Tuning a minibinder against a head-tail adaptor protein

The starting design was a 69-residue minibinder, modelled with its fourth helix and two loops lying against the strands and neighbouring loops of a head-tail adaptor protein. Every structure and outcome described here came from computation, and none was measured in an experiment.

Target sequence: METIEVWRGQSTTDTDGNPIQGKPVRVGTFQAMVAPTSTTDQTEENASPQTIEYTIHIRGSQPTGIQATDLIKVRGILLPVKGKPQVWNNLHGRHIGDVITVGEREG

Starting binder sequence: SWFMSDAELKAKLYRFQKIKGLKEATKEELENMSEKELRKFLKRFAKKYGYPNIYTLQMSIEAAVDDAN

A model of the two together, with the target as the first chain:
Amino acid sequence: METIEVWRGQSTTDTDGNPIQGKPVRVGTFQAMVAPTSTTDQTEENASPQTIEYTIHIRGSQPTGIQATDLIKVRGILLPVKGKPQVWNNLHGRHIGDVITVGEREG
Amino acid sequence: SWFMSDAELKAKLYRFQKIKGLKEATKEELENMSEKELRKFLKRFAKKYGYPNIYTLQMSIEAAVDDAN
């Protein structure tokens, strides 16, 4: 199990009132089980640029609140969330965990 | 496993097989597995039934067992 960080962008305005994208800030940390995720995982020849993709598993009594627009720092690398975070609950509404895929888009 | 003891995981895995109508291992076979054997078993199980990895499988086992209670 390892620590991951959740980083989230901020919307701000300049002096003229125009919206601008602020720098991301760390909004949380979680303990996670991290597994490689890759459509190229079965390729054993490494002559091409590396594609970095992880599937992150966070168990807890409450959903993490991680959003599709968040960045995740995992294993020293800041990666965008791919797709939508999966929130796993049982049939009685009890939270089981969250599953988040992170990686470079168009990787 | 990352969420529970090996004994807990073995018990839930046995119940999971019963819930899903599967017979990949008997109760005795699971109980006699070392940690290394259990990890290999979970990897094969995940691959055979289309789970992305052993952690997703463990979450699925926990959810199904919780639903059966």

Along the binder's helix, Tyr55 rested on target Met33, Ala35 and His57, while Thr56 hydrogen-bonded to His57 and touched target Trp88. Binder Met59 lay among target His57, Trp88, Ile96, Gly97 and Val99, with binder Ala63 also against Ile96. Binder Glu62 and Asp66 formed salt bridges with target Arg59 and Arg94, respectively, and binder Asp67 hydrogen-bonded to the backbone of target Leu91. From the binder's loops, Trp2 reached target Met1, Met33 and His57, Phe3 reached target Met1 and Arg59, and Asn53 hydrogen-bonded to target His57.

Trial 1 made two replacements in the binder, Phe3 to Asn and Tyr55 to His, and scored far below the starting design, then the running best. The variant could not be placed reliably on the target, so its contacts were unknown. Both replacements made a contacting side chain smaller and more polar, and either could have contributed.

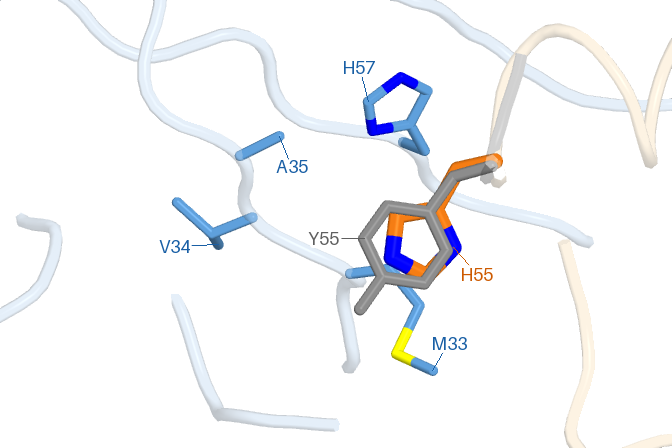
Tyr55 to His, laid onto the earlier design's pose near target Met33, Ala35 and His57, with the old side chain gray, the new one orange and target residues blue. These views use one predicted model apiece and draw its polar contacts as dashes; only those that persist from model to model count as bonds in the text.

Trial 2 combined Tyr55 to Leu with Asp67 to Ala, a pair strongly disfavored by the calculation. No dependable pose emerged. Leucine lacks the flat ring that had rested on the target's strands, and alanine's side chain cannot accept a hydrogen bond from target Leu91, so the helix may have lost support at two points.

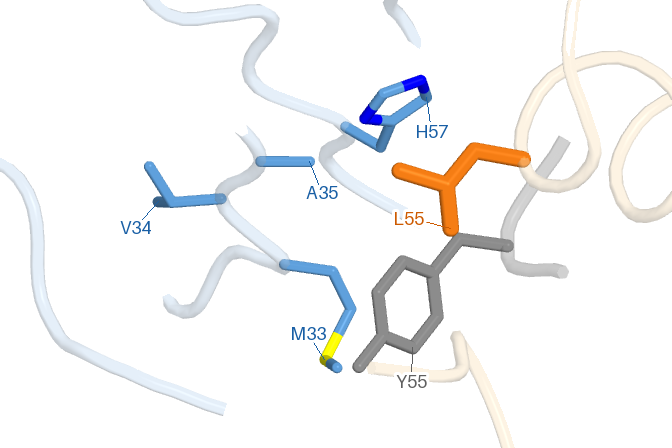
Tyr55 to Leu beside target Met33, Ala35 and His57.

In trial 3, Tyr55 to Glu alone scored far below the running best. Its placement was again uncertain. Putting a charge against nonpolar target Met33 and Ala35 was probably costly, and the results with histidine, leucine and glutamate were all consistent with a need for a large aromatic ring.

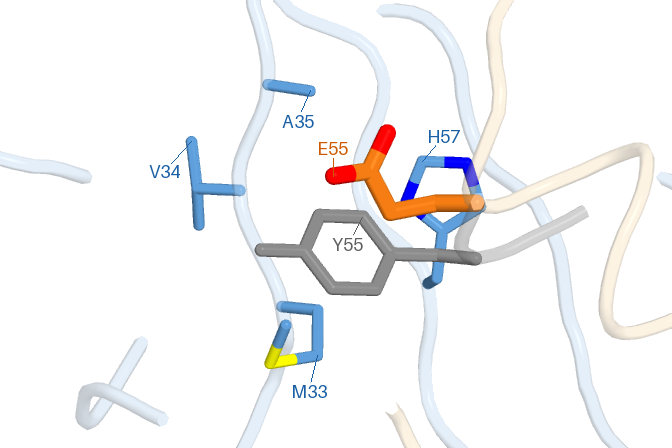
Tyr55 to Glu beside target Met33, Ala35 and His57.

Trial 4 made Phe3 to Asn by itself and scored below the running best. No reliable pose was found, but asparagine presumably replaced the ring poorly against target Met1 and Arg59. The drop was smaller than in trial 1, suggesting that the binder's His55 had carried its own cost there.

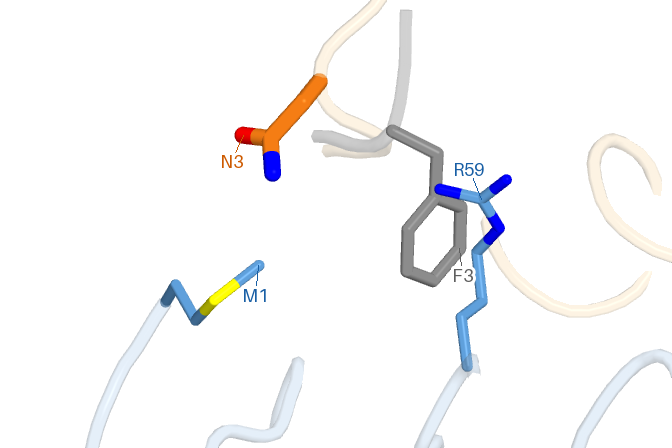
Phe3 to Asn near target Met1 and Arg59.

Trial 5, Met4 to Lys, was strongly favored by the calculation and became the running best. In the binder's opening loop, methionine had made no steady target contact, and lysine only grazed target Arg59. The larger changes were nearby. Binder Trp2 gained target Ile96 and Gly97, and now lay along target His57, Ile58 and Arg59, with a backbone hydrogen bond to Arg59. Binder Phe3 left target Met1 and Arg59, and binder Met59 left target Ile96. Removing the methionine may have let the loop seat its tryptophan better.

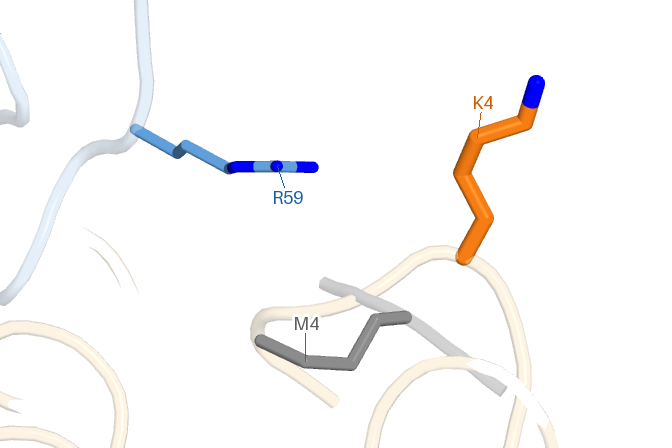
Met4 to Lys near target Arg59.

Trial 6 paired Trp2 to Val with Met59 to Leu and scored far below the new running best. Valine reached only target Met33 and Arg59, without the backbone hydrogen bond. Leucine kept target His57 and Trp88 but lost Gly97 and Val99. Target Arg59 gained contact with binder Phe3 and a salt bridge with binder Glu8, but also had the like charge of binder Lys12 nearby. Both shorter side chains seemed to fill their sites less well.

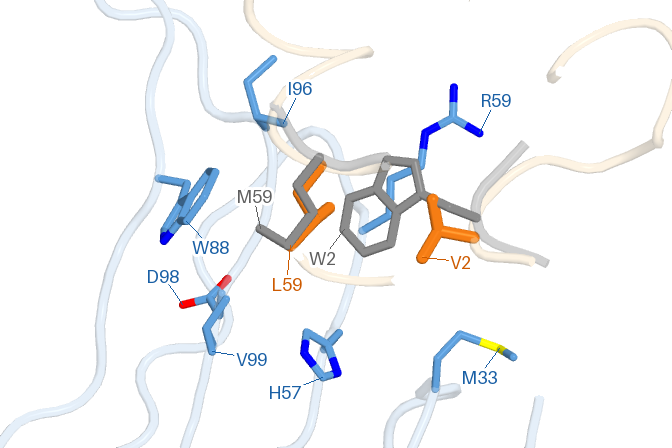
Trp2 to Val and Met59 to Leu among target Met33, His57, Arg59, Trp88 and Val99.

Trp2 to Glu and Thr56 to His, together in trial 7, were heavily disfavored by the calculation. There was no trustworthy pose to interpret. Glutamate would offer little of tryptophan's broad packing surface, and histidine might crowd target His57 and Trp88, but their effects could not be separated.

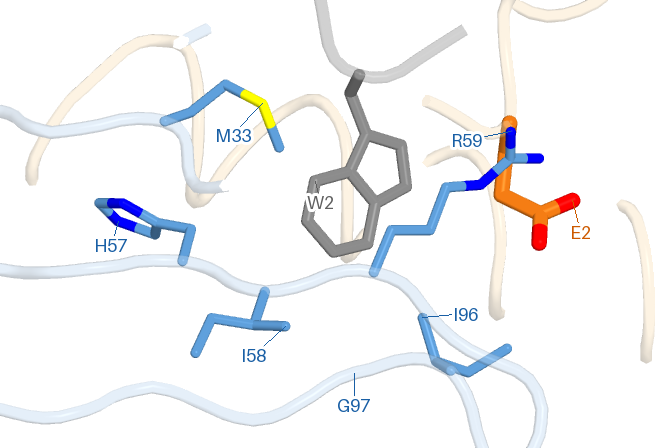
Trp2 to Glu, laid onto the earlier design's pose near target His57, Ile58, Arg59, Ile96 and Gly97.

In trial 8, Glu62 to Asp scored below the running best. The salt bridge with target Arg59 survived, but packing against target Ile96 did not. Aspartate is one methylene group shorter, so reach apparently mattered as well as charge at this helix position.

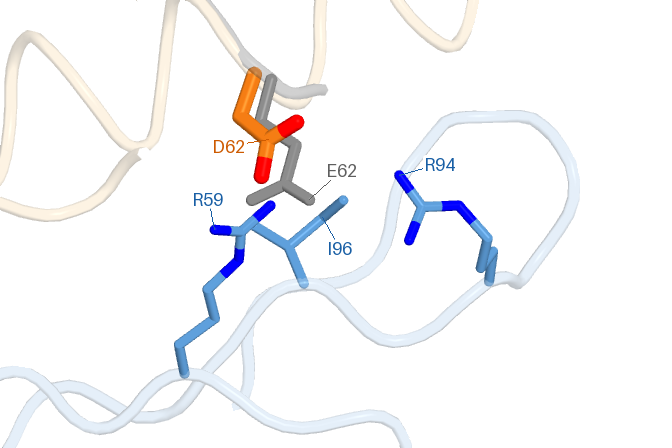
Glu62 to Asp near target Arg59, Arg94 and Ile96.

Trial 9 changed Lys4 to Arg and scored about level with the running best, so lysine stayed. Both positive side chains merely brushed target Arg59, as might be expected of a position contributing little through direct contact.

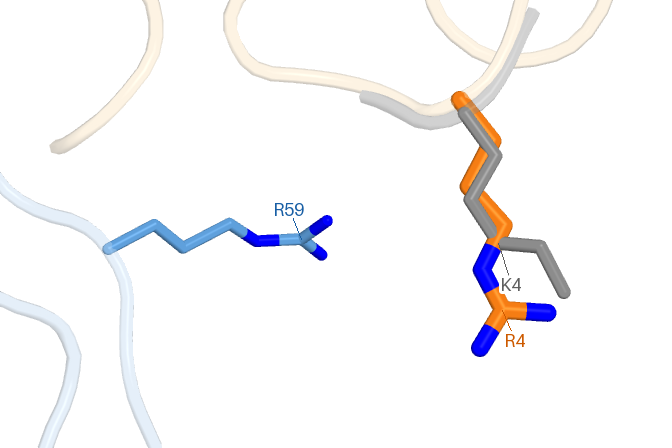
Lys4 to Arg near target Arg59.

Trial 10 joined Met59 to Phe with Glu62 to Asp, and the calculation strongly disfavored it. The variant had no convincing placement. Because the drop exceeded that from aspartate alone, the rigid ring in the middle of the interface probably added a penalty.

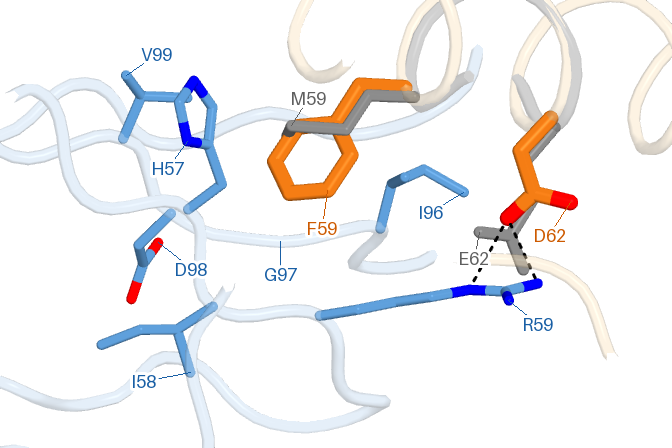
Met59 to Phe and Glu62 to Asp near target His57, Arg59, Ile96 and Val99.

With Pro52 to Gln and Ala63 to Ile, trial 11 scored above the running best, and both replacements were carried forward. In the loop before the helix, glutamine hydrogen-bonded to target Thr55, whereas proline had made no lasting contact. Isoleucine kept alanine's contact with target Ile96 and extended to target Trp88 and Asn90. Meanwhile, binder Asn53 left target Ala35, and binder Thr56 lost its hydrogen bond to target His57. This trial alone could not assign the gain to either replacement.

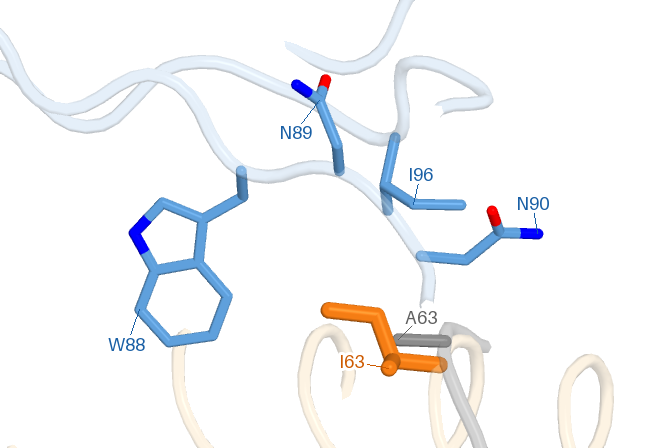
Ala63 to Ile near target Trp88, Asn90 and Ile96.

Trial 12 made Lys4 to Met and Asp66 to Val, scoring far below the running best. Aspartate had only skimmed target Asn90, Arg94 and Ile96, and valine skimmed just Asn90. Methionine again had no steady partner, while binder Phe3 settled on target Met1, Met33 and Arg59. Binder Trp2 lost target His57, Ile58 and the hydrogen bond to Arg59. This resembled trial 5 in reverse and pointed toward methionine, although valine could have contributed.

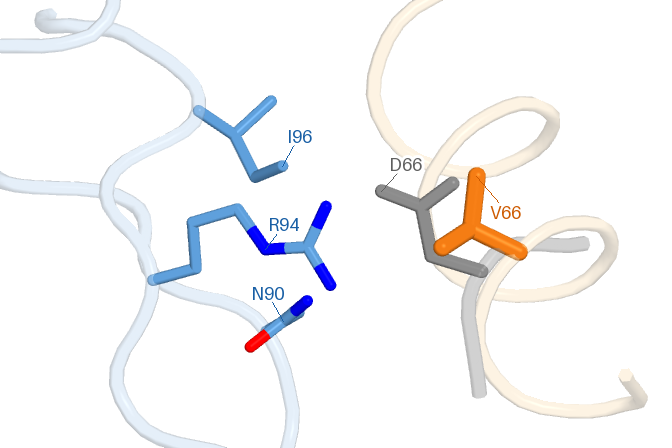
Asp66 to Val near target Asn90, Arg94 and Ile96.

Met59 to Phe alone, in trial 13, was strongly disfavored by the calculation. The ring kept all of methionine's partners and added target Arg59 and Ile96, while binder Trp2 lost Ile96 and picked up target Met1, Ala32 and Met33. The bulkier residue may have displaced the tryptophan, an example of how touching more of the target need not improve predicted binding.

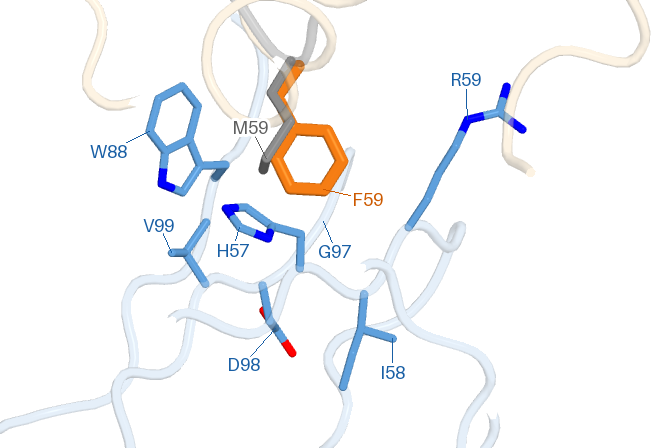
Met59 to Phe among target His57, Arg59, Trp88, Gly97 and Val99.

Trial 14 changed Ile63 to Ala and scored about the same as the running best, which kept isoleucine. Alanine lost target Trp88 but still met target Asn90 and Ile96, and binder Asp67 also gained Asn90. The extra bulk thus seemed dispensable, leaving binder Gln52 as the likelier source of the gain in trial 11.

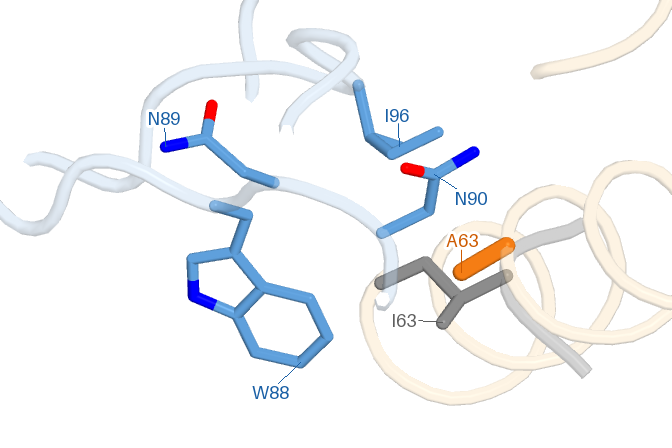
Ile63 to Ala near target Trp88, Asn90 and Ile96.

Trial 15 combined Lys4 to Ser with Ile63 to Ala and was neither clearly favored nor disfavored, so the running best stood. Serine had no stable target contact, alanine touched only target Ile96, and binder Asp67 again gained target Asn90. Since a small neutral residue served about as well as lysine, the benefit in trial 5 probably came from exchanging methionine for something polar, with no need for a charge.

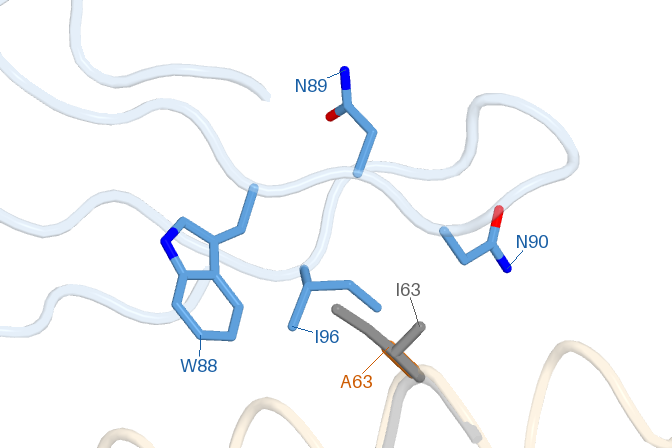
Ile63 to Ala beside target Trp88, Asn89, Asn90 and Ile96.

In trial 16, Glu62 to Leu scored far below the running best. Leucine could not form the salt bridge and made only glancing contact with target Arg59 and Ile96. Binder Thr56 lost target Trp88, and binder Met59 lost target His57 and Gly97, although binder Trp2 and Asp67 gained target Met33 and Asn90, respectively. The charge pair may have helped hold the whole helix in position.

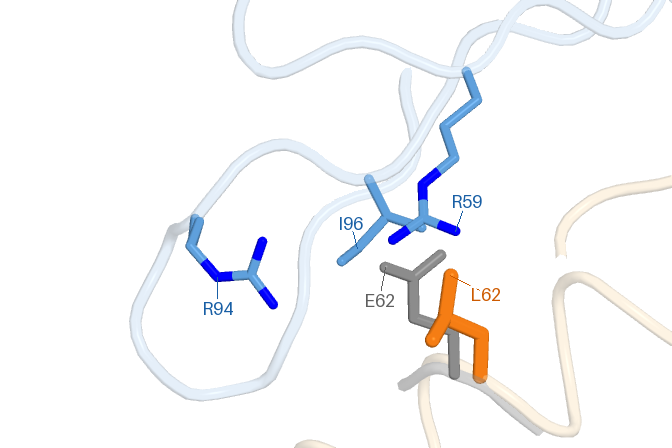
Glu62 to Leu near target Arg59, Arg94 and Ile96.

Trial 17 brought Thr56 to Val and Glu62 to Trp, which the calculation disfavored by a wide margin. Valine, similar in shape to threonine, stayed against target Trp88. Tryptophan rested on target Ile96 but gave up the salt bridge, while binder Met59 lost target His57. The missing charge seemed the likelier cause.

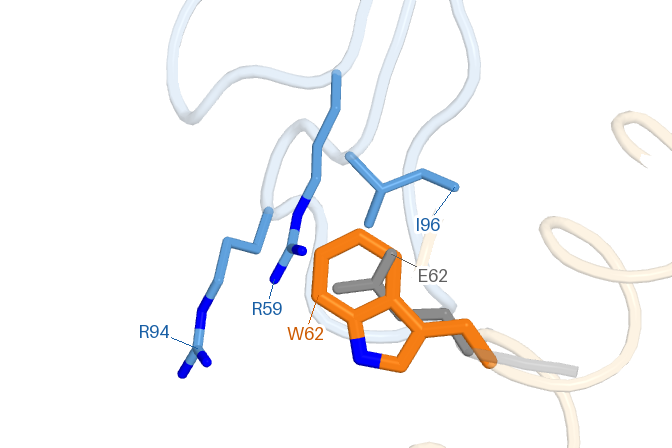
Glu62 to Trp near target Arg59, Arg94 and Ile96.

Trial 18, Glu62 to Trp alone, also scored far below the running best. The ring hardly reached target Ile96, the salt bridge was gone, and binder Thr56 and Met59 lost the same contacts as in trial 16. This replacement was enough for a large drop, leaving the effect of valine in trial 17 unresolved.

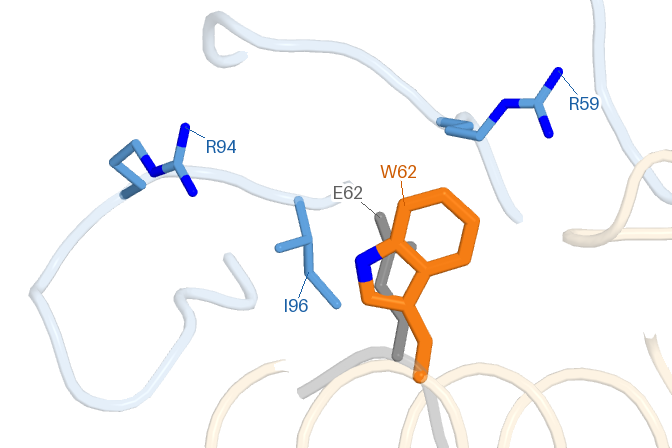
Glu62 to Trp shown with target Arg59, Arg94 and Ile96.

Asp67 to Leu, in trial 19, was disfavored by the calculation. Leucine still leaned on target Leu91 but lost the hydrogen bond to its backbone. Nonpolar contact apparently did not make up for that polar link to the target's loop.

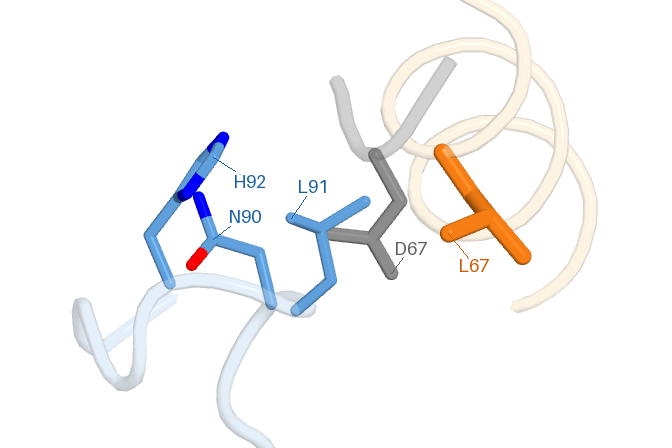
Asp67 to Leu near target Asn90, Leu91 and His92.

The overall best was the design from trial 11, carrying Met4 to Lys, Pro52 to Gln and Ala63 to Ile. It scored far above the start, and its interface was predicted with confidence.

Final binder sequence: SWFKSDAELKAKLYRFQKIKGLKEATKEELENMSEKELRKFLKRFAKKYGYQNIYTLQMSIEIAVDDAN

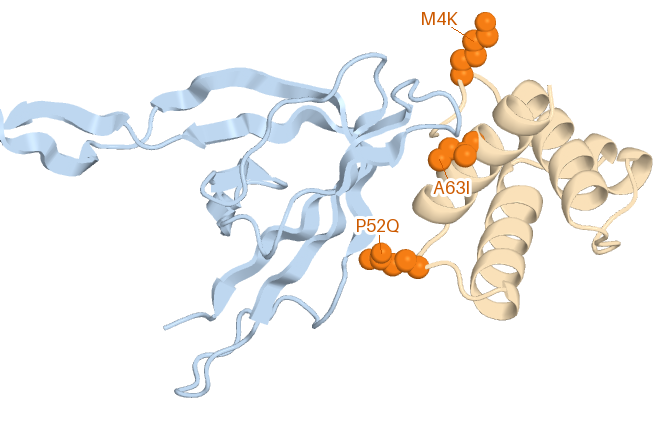
The whole final complex, with the target pale blue, the binder pale orange and side chains that differ from the start as orange spheres.

Against this target, the predictions favored a binder with Trp2 seated by target His57, Arg59 and Ile96, Tyr55 over target Met33 and Ala35, and a flexible Met59 reaching target Trp88 and Val99. Around that core, they favored binder Glu62, with the charge for target Arg59 and the length for Ile96, and binder Asp67 bonded to the backbone of target Leu91. Binder Gln52, bonded to target Thr55, probably helped too. Binder position 4 tolerated lysine, arginine or serine, and position 63 either isoleucine or alanine. The binder changes to avoid, by these predictions, were glutamate at 55, phenylalanine at 59, a shorter or nonpolar residue at 62, leucine at 67 and methionine at 4, along with asparagine at 3 in the starting design and, judging only from paired replacements, any loss of Trp2.